Substitutions in an antibody Fv against a CpXC domain-containing protein

The target was a CpXC domain-containing protein from Eubacteriales, or possibly one domain of it: MCKNCGQIHFYDRFRSTLQYSHEISKIRGLVDCGDMVVESGTIPLEEVRGEIRGYFRHEVRCTICGQRFAVWLDTSDGSGGLSPLN

The starting binder was an Fv made of heavy chain (HC) and light chain (LC) variable domains: VH: EVQLVESGGNLVQPGGSLRLSCEVSGFTLDDYAISWVRQAPGQGLEWLSIIVGEFLINYAESVKDRFTISRPDSKNTLYLQMNSLRAEDTGTYFCARFDDEDDKLSSVWGQGTTVTVSS VL: DIQMTQSPSSLSASVGDRVTITCQASQDFKLGLNWYQQKPGKAPKLLIYGASNLQTGVSSKFSGSGSGTHFTLTISSLQPEDIATYYCQQDLSLSISFGGGTKVEIK

Co-folded model of the target and the binder:
Amino acid sequence: MCKNCGQIHFYDRFRSTLQYSHEISKIRGLVDCGDMVVESGTIPLEEVRGEIRGYFRHEVRCTICGQRFAVWLDTSDGSGGLSPLN
Amino acid sequence: EVQLVESGGNLVQPGGSLRLSCEVSGFTLDDYAISWVRQAPGQGLEWLSIIVGEFLINYAESVKDRFTISRPDSKNTLYLQMNSLRAEDTGTYFCARFDDEDDKLSSVWGQGTTVTVSS
Amino acid sequence: DIQMTQSPSSLSASVGDRVTITCQASQDFKLGLNWYQQKPGKAPKLLIYGASNLQTGVSSKFSGSGSGTHFTLTISSLQPEDIATYYCQQDLSLSISFGGGTKVEIK
Repeated sequence: MCKNCGQIHFYDRFRSTLQYSHEISKIRGLVDCGDMVVESGTIPLEEVRGEIRGYFRHEVRCTICGQRFAVWLDTSDGSGGLSPLN
Repeated sequence: EVQLVESGGNLVQPGGSLRLSCEVSGFTLDDYAISWVRQAPGQGLEWLSIIVGEFLINYAESVKDRFTISRPDSKNTLYLQMNSLRAEDTGTYFCARFDDEDDKLSSVWGQGTTVTVSS
Repeated sequence: DIQMTQSPSSLSASVGDRVTITCQASQDFKLGLNWYQQKPGKAPKLLIYGASNLQTGVSSKFSGSGSGTHFTLTISSLQPEDIATYYCQQDLSLSISFGGGTKVEIK
């Protein structure tokens, strides 16, 4: 993974919405500057704001090294995580 | 050492505006969640606003049309712009850092700044 | 919005008493609840996070329990330095709420 991708933390599950929010804020910054692109998402990434309730999943790719990630959260059951994709 | 210092509290007439500052040291705002919380005299804590990094912002319903949290061009200063102030906004205003690294929640609070809204 | 109802709103107990404070949430939340202590004129201090985990540097006289919608904070032996107001708090969905507080006094 490249230096910019190395700042993304992996989670088997999020233990708080703060952990999710922190990683989504980092990913959004990387997308805004062109270092990542969103490949799919349940909603536009910029619409993850305010009260975070429901199911969210985004798949993103680094434009520098090509590494892909999935980030997701389901607040109805507390499931979620952040992991690399092939 | 991690510190947060609030400033800008003052006496203001109803309908007025005030900008509070939270100056942080020992960390940068980029990596953390910061909240504004207030406490009226003799009352409980009331959460007002949170910012996580640059992009994720939320407000309590009671203030979302009047208060704005921001951190323009700064890694160490956070603002709370308060407009259309009312007597019920009187209180001590804290900024607080919340961090949930390694599944250990931590919080660090400032000492607060006092806002009085009175005719 | 999750509303937090704390009870009692105040209590008086003797030195050495076991004190229990309760917090009820309006919804079952899958993530934990936190407890804070605030002494007069001071900022709040985190005691318990995730319903039951003791914060570093906090006395083991404090303990937390509960899940779902019902949570408790226990002070095993009340001492004069424990005179404070105690708040429960949750942080679901970038929304933070505090309970109304429980003022603890020595009688």

Numbering is sequential along each chain, and residues without an HC or LC label belong to the target. The site comprised a helix carrying Thr17 to Arg28, the preceding loop at Arg15 and Ser16, and loops at Gly50 to Arg53 and Thr75 to Asp77. All structures and effects described here came from computation, not from experiment. Each trial was built on and compared with the best design up to that point, called the reference.

Trial 1 made LC D91S in CDR-L3, where the aspartate had hydrogen-bonded to Thr17 through its backbone. Predicted binding was weaker. The serine held no stable contact with the target, and LC Lys30 came away from Ser76 and Asp77. Since serine offers the same backbone groups, the aspartate side chain may have helped to position the loop.

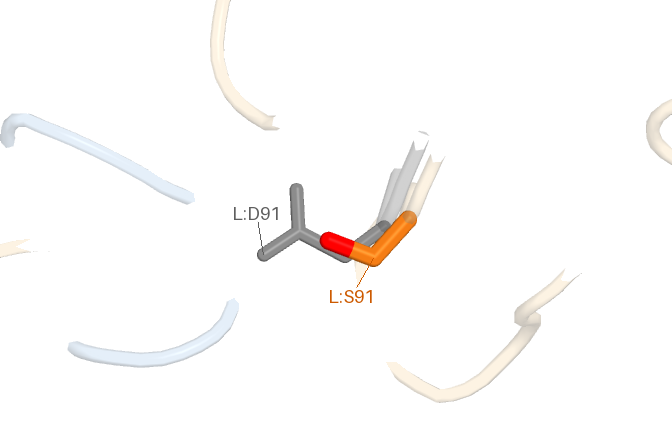
LC D91S is shown with the old side chain in gray and the new one in orange, while target residues, blue in the close-ups, are here too distant to be drawn. Throughout, dashed lines are the polar contacts of just the one model drawn; some don't hold up in repeat predictions, and the text doesn't count them.

Trial 2 combined HC D31Q, A33W and D100T. HC Asp31 and HC Ala33 had grazed His22 and Leu18, respectively, while HC Asp100 had hydrogen-bonded to Ser16 and Gln19. The variant underperformed in silico. Its complex could not be modelled reliably, so its contacts are unknown. Crowding by the tryptophan is conceivable, but no single substitution can be blamed.

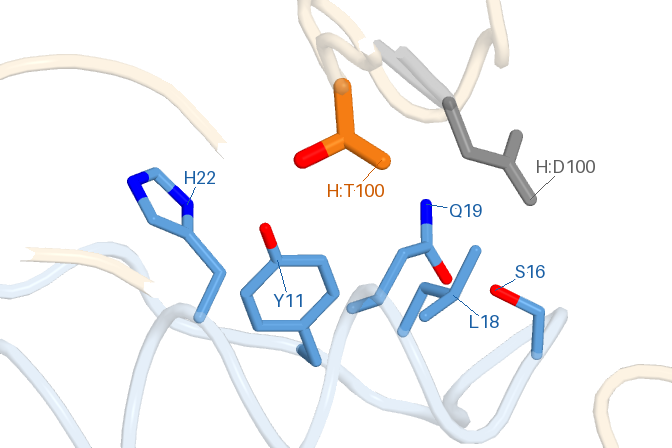
HC D100T is shown with Tyr11, Ser16, Leu18, Gln19 and His22.

Trial 3 introduced HC V52S, HC N58L and LC K30H. The valine had rested against Ser21 and His22, the asparagine against Gly50, and the lysine against Ser76 and Asp77. The result was weaker predicted binding. HC Ser52 hydrogen-bonded to His22 and LC His30 to the Ser76 backbone, but HC Leu58 hardly reached Gly50, and HC Asp103 loosened at Arg15 and Gln19. The new hydrogen bonds apparently did not make up for the lost contacts.

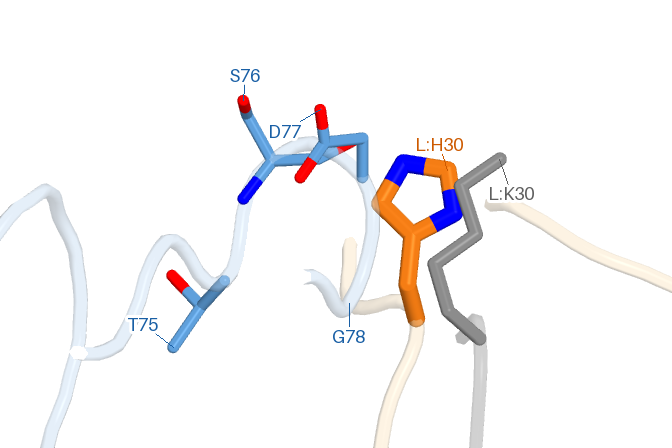
LC K30H appears beside the loop from Thr75 to Gly78.

Trial 4 tested LC L31S, replacing a CDR-L1 leucine that lay against Ser16 and Thr17. Predicted binding was essentially unchanged, and the starting design remained the reference. The serine only brushed Arg15, which suggests that the leucine's packing had contributed little.

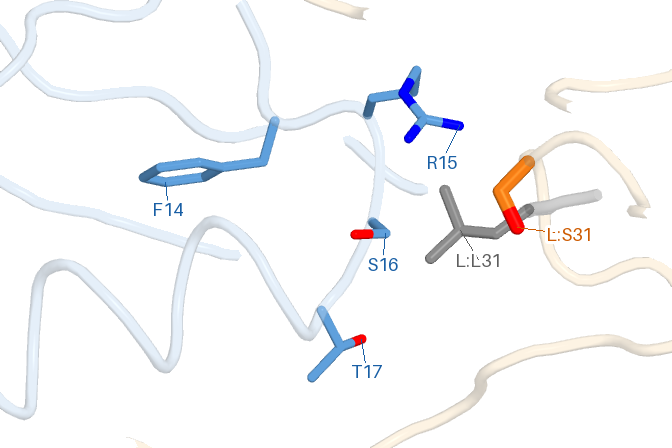
LC L31S is drawn with Phe14, Arg15, Ser16 and Thr17.

Trial 5 brought together HC D100V, LC L92Y and LC S93I. The aspartate had hydrogen-bonded to Ser16 and Gln19, the leucine had scarcely met Thr17, and the serine had lain against Glu51 and Ile52, with hydrogen bonds to Thr17 and Ile52. This design outperformed the reference in silico and replaced it. HC Val100 leaned on Gln19 without the former hydrogen bonds. LC Tyr92 packed against Thr75 and hydrogen-bonded to its backbone, while LC Ile93 spanned Glu51, Ile52 and Thr75 and paired its backbone with that of Ile52. Fuller burial of nonpolar surface may explain the gain, though the share of each substitution is unknown.

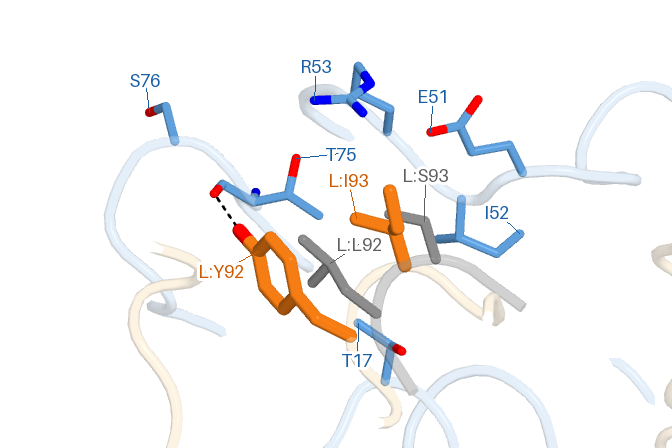
LC S93I and L92Y are shown with Thr17, Glu51, Ile52, Arg53, Thr75 and Ser76.

Trial 6 made LC D91V. In the new reference, this aspartate hydrogen-bonded to Ser16, reached Thr17 through its backbone and touched Leu18. Predicted binding weakened. Valine kept only the Leu18 contact, and LC Tyr92 lost its hydrogen bond to Thr75. Taken with the serine result, this suggests that aspartate's particular shape and polarity helped seat CDR-L3 at the start of the helix.

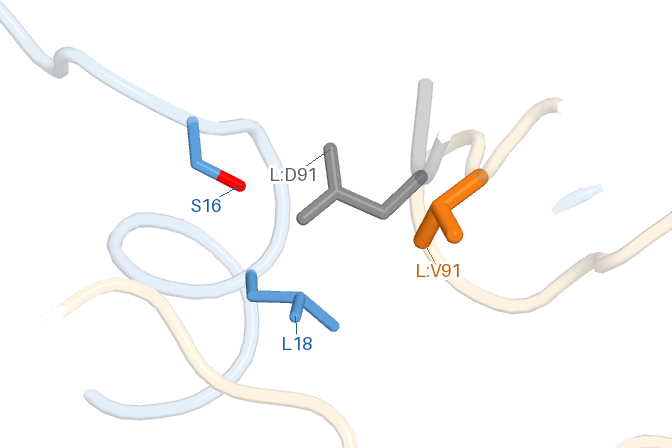
LC D91V is seen next to Ser16 and Leu18.

Trial 7 combined HC V52Q, HC V100Y and LC Y92N, whose old side chains had covered Ser21 and His22, Gln19, and Thr75, respectively. Predicted binding was far weaker. The Fv shifted on the target, with HC Tyr100 settling on Ser16, HC Gln52 just reaching Leu18 and LC Asn92 just reaching Gly78. HC Leu56 left Ile24 and Ser25. The larger HC residues may have been hard to fit against the helix, while the smaller LC residue gave up Thr75.

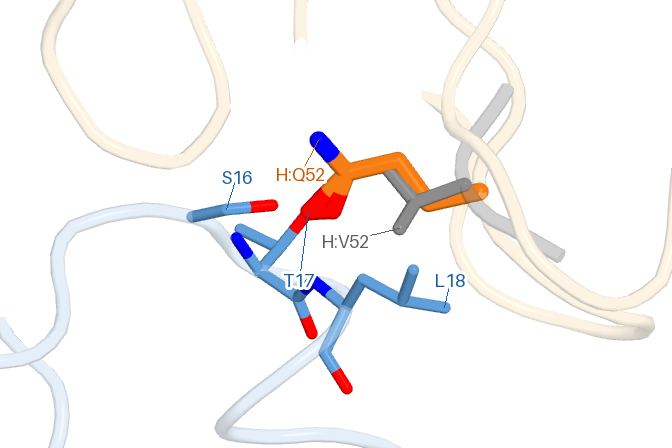
HC V52Q is shown with Ser16, Thr17 and Leu18, with the old binder laid onto the new pose.

Trial 8 tested LC L94M at a leucine that packed against Ile52. It underperformed the reference in silico. Methionine made only glancing contact with Ser21 and Gly50, and the backbone hydrogen bond between HC Ile57 and Gly50 disappeared. Branched leucine probably fitted Ile52 better than the flexible methionine did.

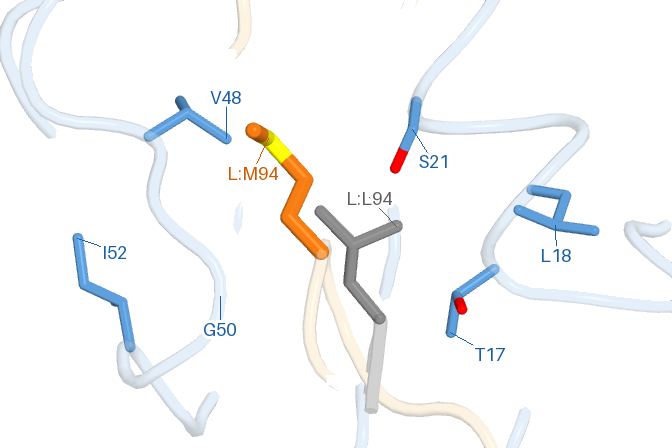
LC L94M appears among Thr17, Leu18, Ser21, Val48, Gly50 and Ile52.

Trial 9 made LC I96L at a CDR-L3 position with no persistent target contact. Predicted binding was stronger, and the substitution was carried forward. The leucine did not engage the target either, and LC Asp91 lost its packing against Leu18, so the contacts do not explain the improvement. An indirect effect on loop shape is possible.

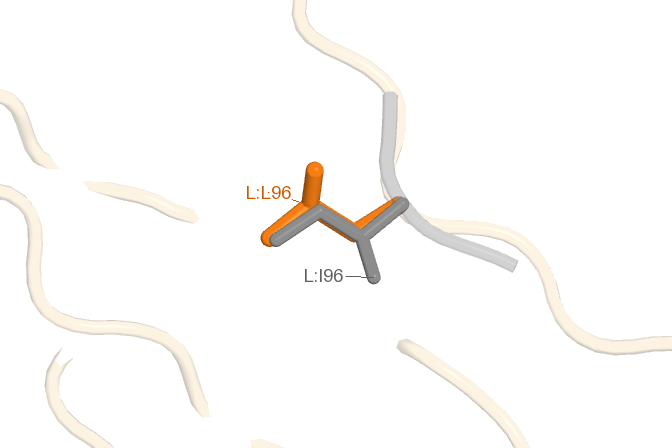
LC I96L is shown with no target residue near enough to be drawn.

Trial 10 introduced LC L31T, where the leucine now rested on Arg15 and Ser16. The variant performed about as well as the reference in silico and was not kept. Threonine merely skimmed Arg15. LC Ile93 lost its backbone pairing with Ile52 as LC Leu94 gained one with Glu51, so nearby changes may have balanced out.

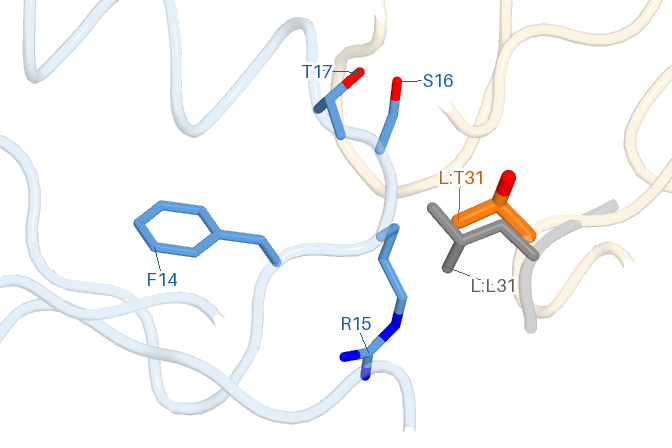
LC L31T is drawn beside the stretch from Phe14 to Thr17.

Trial 11 tested HC I57T in CDR-H2, where the isoleucine's backbone hydrogen-bonded to that of Gly50. Predicted binding held level, and the reference stayed. Threonine made the same bond, as might be expected when one beta-branched residue replaces another at a main-chain contact.

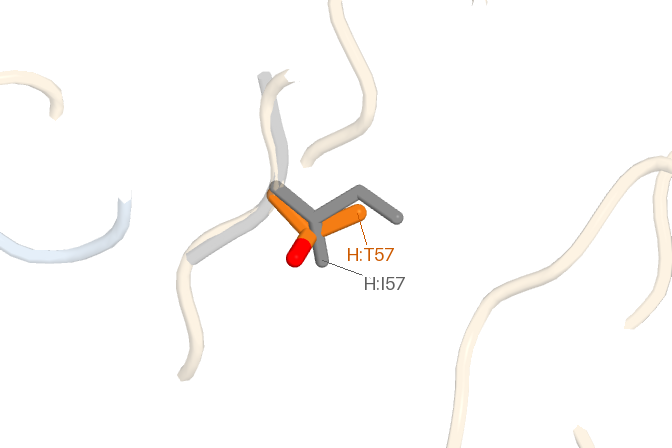
HC I57T is shown without target residues, none being close enough to draw.

Trial 12 made HC G53A at a glycine in marginal contact with Ser25. There was no appreciable change in predicted binding, and glycine was retained. Alanine touched Ser25 just as lightly. HC Phe55 picked up contact with that serine as HC Val52 and HC Leu56 lost theirs, so the methyl group seemingly offered no net benefit.

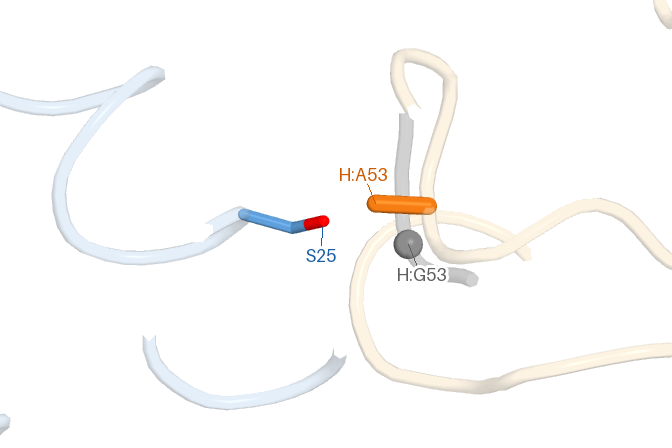
HC G53A appears next to Ser25.

Trial 13 introduced HC L56T, replacing a leucine nestled among Ser21, Ile24, Ser25 and Val48. In silico, the variant underperformed. Threonine was left with faint contacts to Ser21, Val48, Arg49 and Ile52. It was probably too short and polar to fill this partly hydrophobic patch.

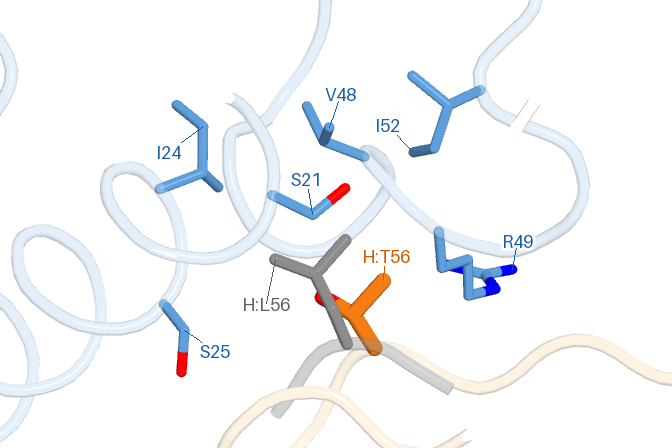
HC L56T is shown with Ser21, Ile24, Ser25, Val48, Arg49 and Ile52.

Trial 14 combined HC Y32V, HC I57Q and LC D91E. The tyrosine had grazed His22, while the isoleucine and aspartate had made backbone hydrogen bonds to Gly50 and Thr17, respectively. Predicted binding became much weaker. Those bonds were lost, as was the pairing of LC Ile93 with Ile52, although LC Glu91 reached Ser16 and Leu18 and HC Val32 still grazed His22. Disturbed backbone contacts are a plausible cause, but the substitutions were not tested separately.

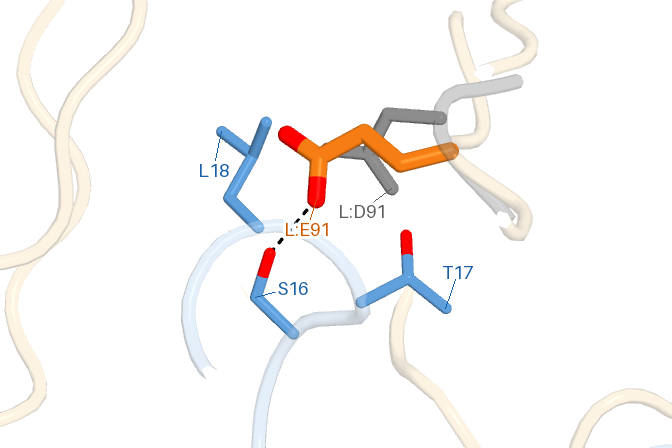
LC D91E is drawn with Ser16, Thr17 and Leu18.

Trial 15 made HC I50T, G53S and I57P, all in CDR-H2. HC Ile50 had lightly touched Leu18, HC Gly53 had lain near Ser25, and HC Ile57 had paired with the Gly50 backbone. The design underperformed in silico by a wide margin. HC Thr50 stayed at the edge of Leu18 and HC Ser53 hydrogen-bonded to Ser25, but the Gly50 pairing vanished and HC Glu61 approached the like-charged Glu51. Proline has no backbone NH and restricts loop shape, making it a reasonable but unproven suspect.

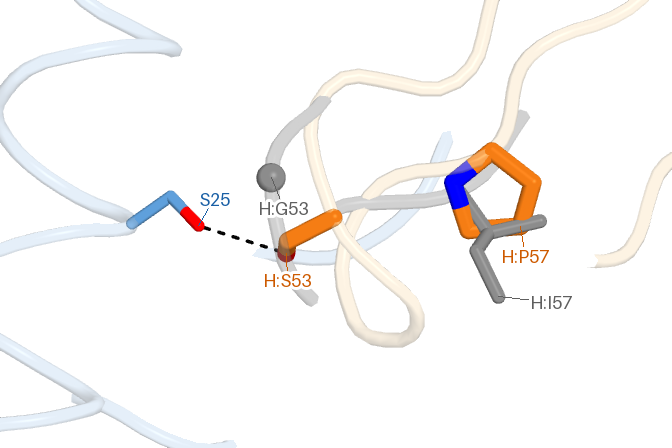
HC I57P and G53S are shown with Ser25.

Trial 16 tested LC L31V, again replacing the leucine on Arg15 and Ser16. Predicted binding was about the same, so the reference stood. Valine made only slight contact with Arg15. Like serine and threonine, it gave up the leucine's packing at no evident cost, which points to a tolerant position.

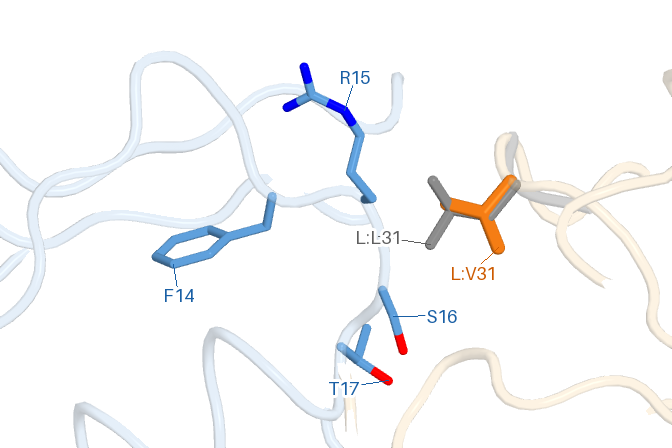
LC L31V is seen with Phe14, Arg15, Ser16 and Thr17.

Trial 17 made HC V100D, LC Y92L and LC I93S, reversing trial 5 while keeping LC Leu96. The valine had contacted Leu18 and Gln19, the tyrosine Thr75, and the isoleucine Glu51 to Arg53. Predicted binding was weaker than that of the reference. HC Asp100 regained its hydrogen bonds and formed a salt bridge with Arg15, but LC Leu92 scarcely reached Thr75 and LC Ser93 lacked the Arg53 contact. The polar bonds, which carry a cost in displaced water, were apparently worth less than the packing of the three residues together.

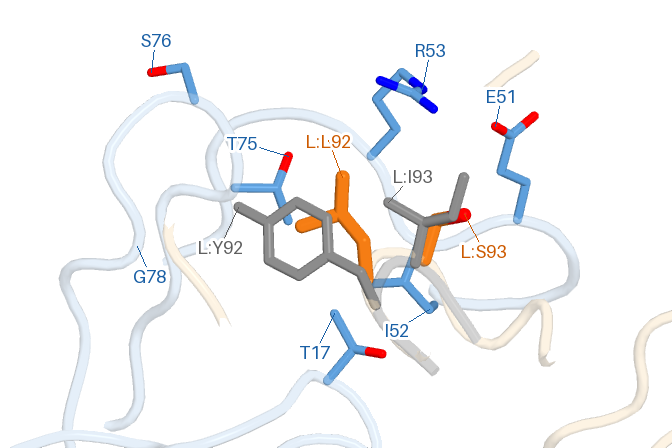
LC I93S and Y92L appear with Thr17, Glu51, Ile52, Arg53, Thr75, Ser76 and Gly78.

Trial 18 introduced HC G53D at the glycine that lay just within reach of Ser25. The variant outperformed in silico and became the reference. The aspartate packed against Ser25, hydrogen-bonded to it and formed a salt bridge with Arg28. HC Phe55 gained contacts with Glu46 and Arg49 and a backbone pairing with Gly50, while HC Val52 and HC Leu56 released Ser25. As alanine had made no real difference, the carboxylate was the likely source of the gain, directly or by resettling the loop.

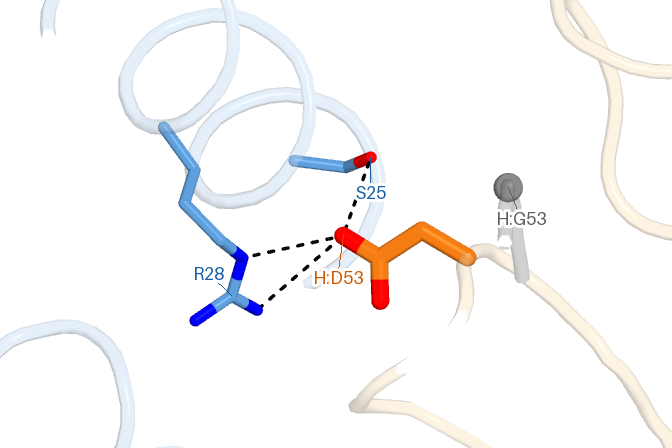
HC D53, from the substitution G53D, is shown with Ser25 and Arg28, with the old binder laid onto the new pose.

The best design overall came from trial 18 and carried HC G53D and D100V with LC L92Y, S93I and I96L. Its predicted binding was far stronger than that of the starting Fv, and its interface was modelled with confidence.

Its sequence was: VH: EVQLVESGGNLVQPGGSLRLSCEVSGFTLDDYAISWVRQAPGQGLEWLSIIVDEFLINYAESVKDRFTISRPDSKNTLYLQMNSLRAEDTGTYFCARFDVEDDKLSSVWGQGTTVTVSS VL: DIQMTQSPSSLSASVGDRVTITCQASQDFKLGLNWYQQKPGKAPKLLIYGASNLQTGVSSKFSGSGSGTHFTLTISSLQPEDIATYYCQQDYILSLSFGGGTKVEIK

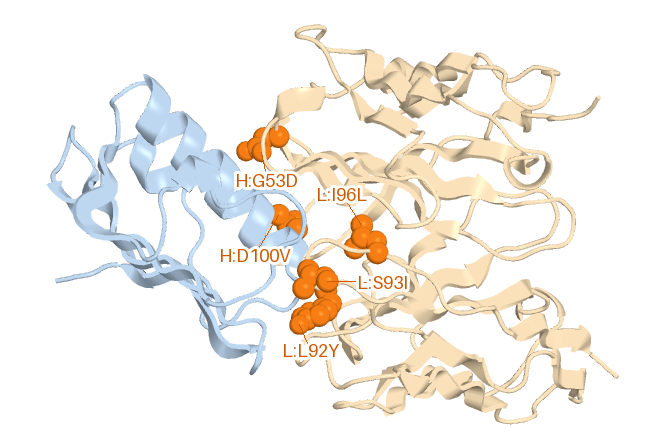
The whole final complex is shown with the target in pale blue, the binder in pale orange and the side chains that differ from the start as orange spheres.

Against this target, the predictions favor close packing along the helix and its flanking loops, with a few well-placed acidic residues. In CDR-H2, they favor aspartate at HC 53 for Ser25 and Arg28, and a leucine-sized hydrophobe at HC 56 for Ser21, Val48 and Ile52. Compact valines at HC 52 and HC 100 appear to suit the helix from Leu18 to His22, though both were varied only in combinations. HC Phe55 against Arg28 and Arg49, HC Phe98 on Leu18 and HC Asp103 paired with Arg15 also carried the modelled interface but were never substituted.

In CDR-L3, the predictions favor aspartate at LC 91 near Ser16, leucine at LC 94 against Ile52, and leucine at LC 96 despite its lack of direct contact. They also favor tyrosine at LC 92 for Thr75 and isoleucine at LC 93 for Glu51 to Arg53, as a set with HC Val100. Smaller residues were tolerated at LC 31, as was threonine at HC 57. The predictions argue against replacing LC Asp91, shortening HC Leu56 to threonine or putting methionine at LC 94. Less certainly, they disfavor bulky residues at HC 33, 52 and 100, and changes that break backbone pairing with the loop from Gly50 to Ile52 without replacing it.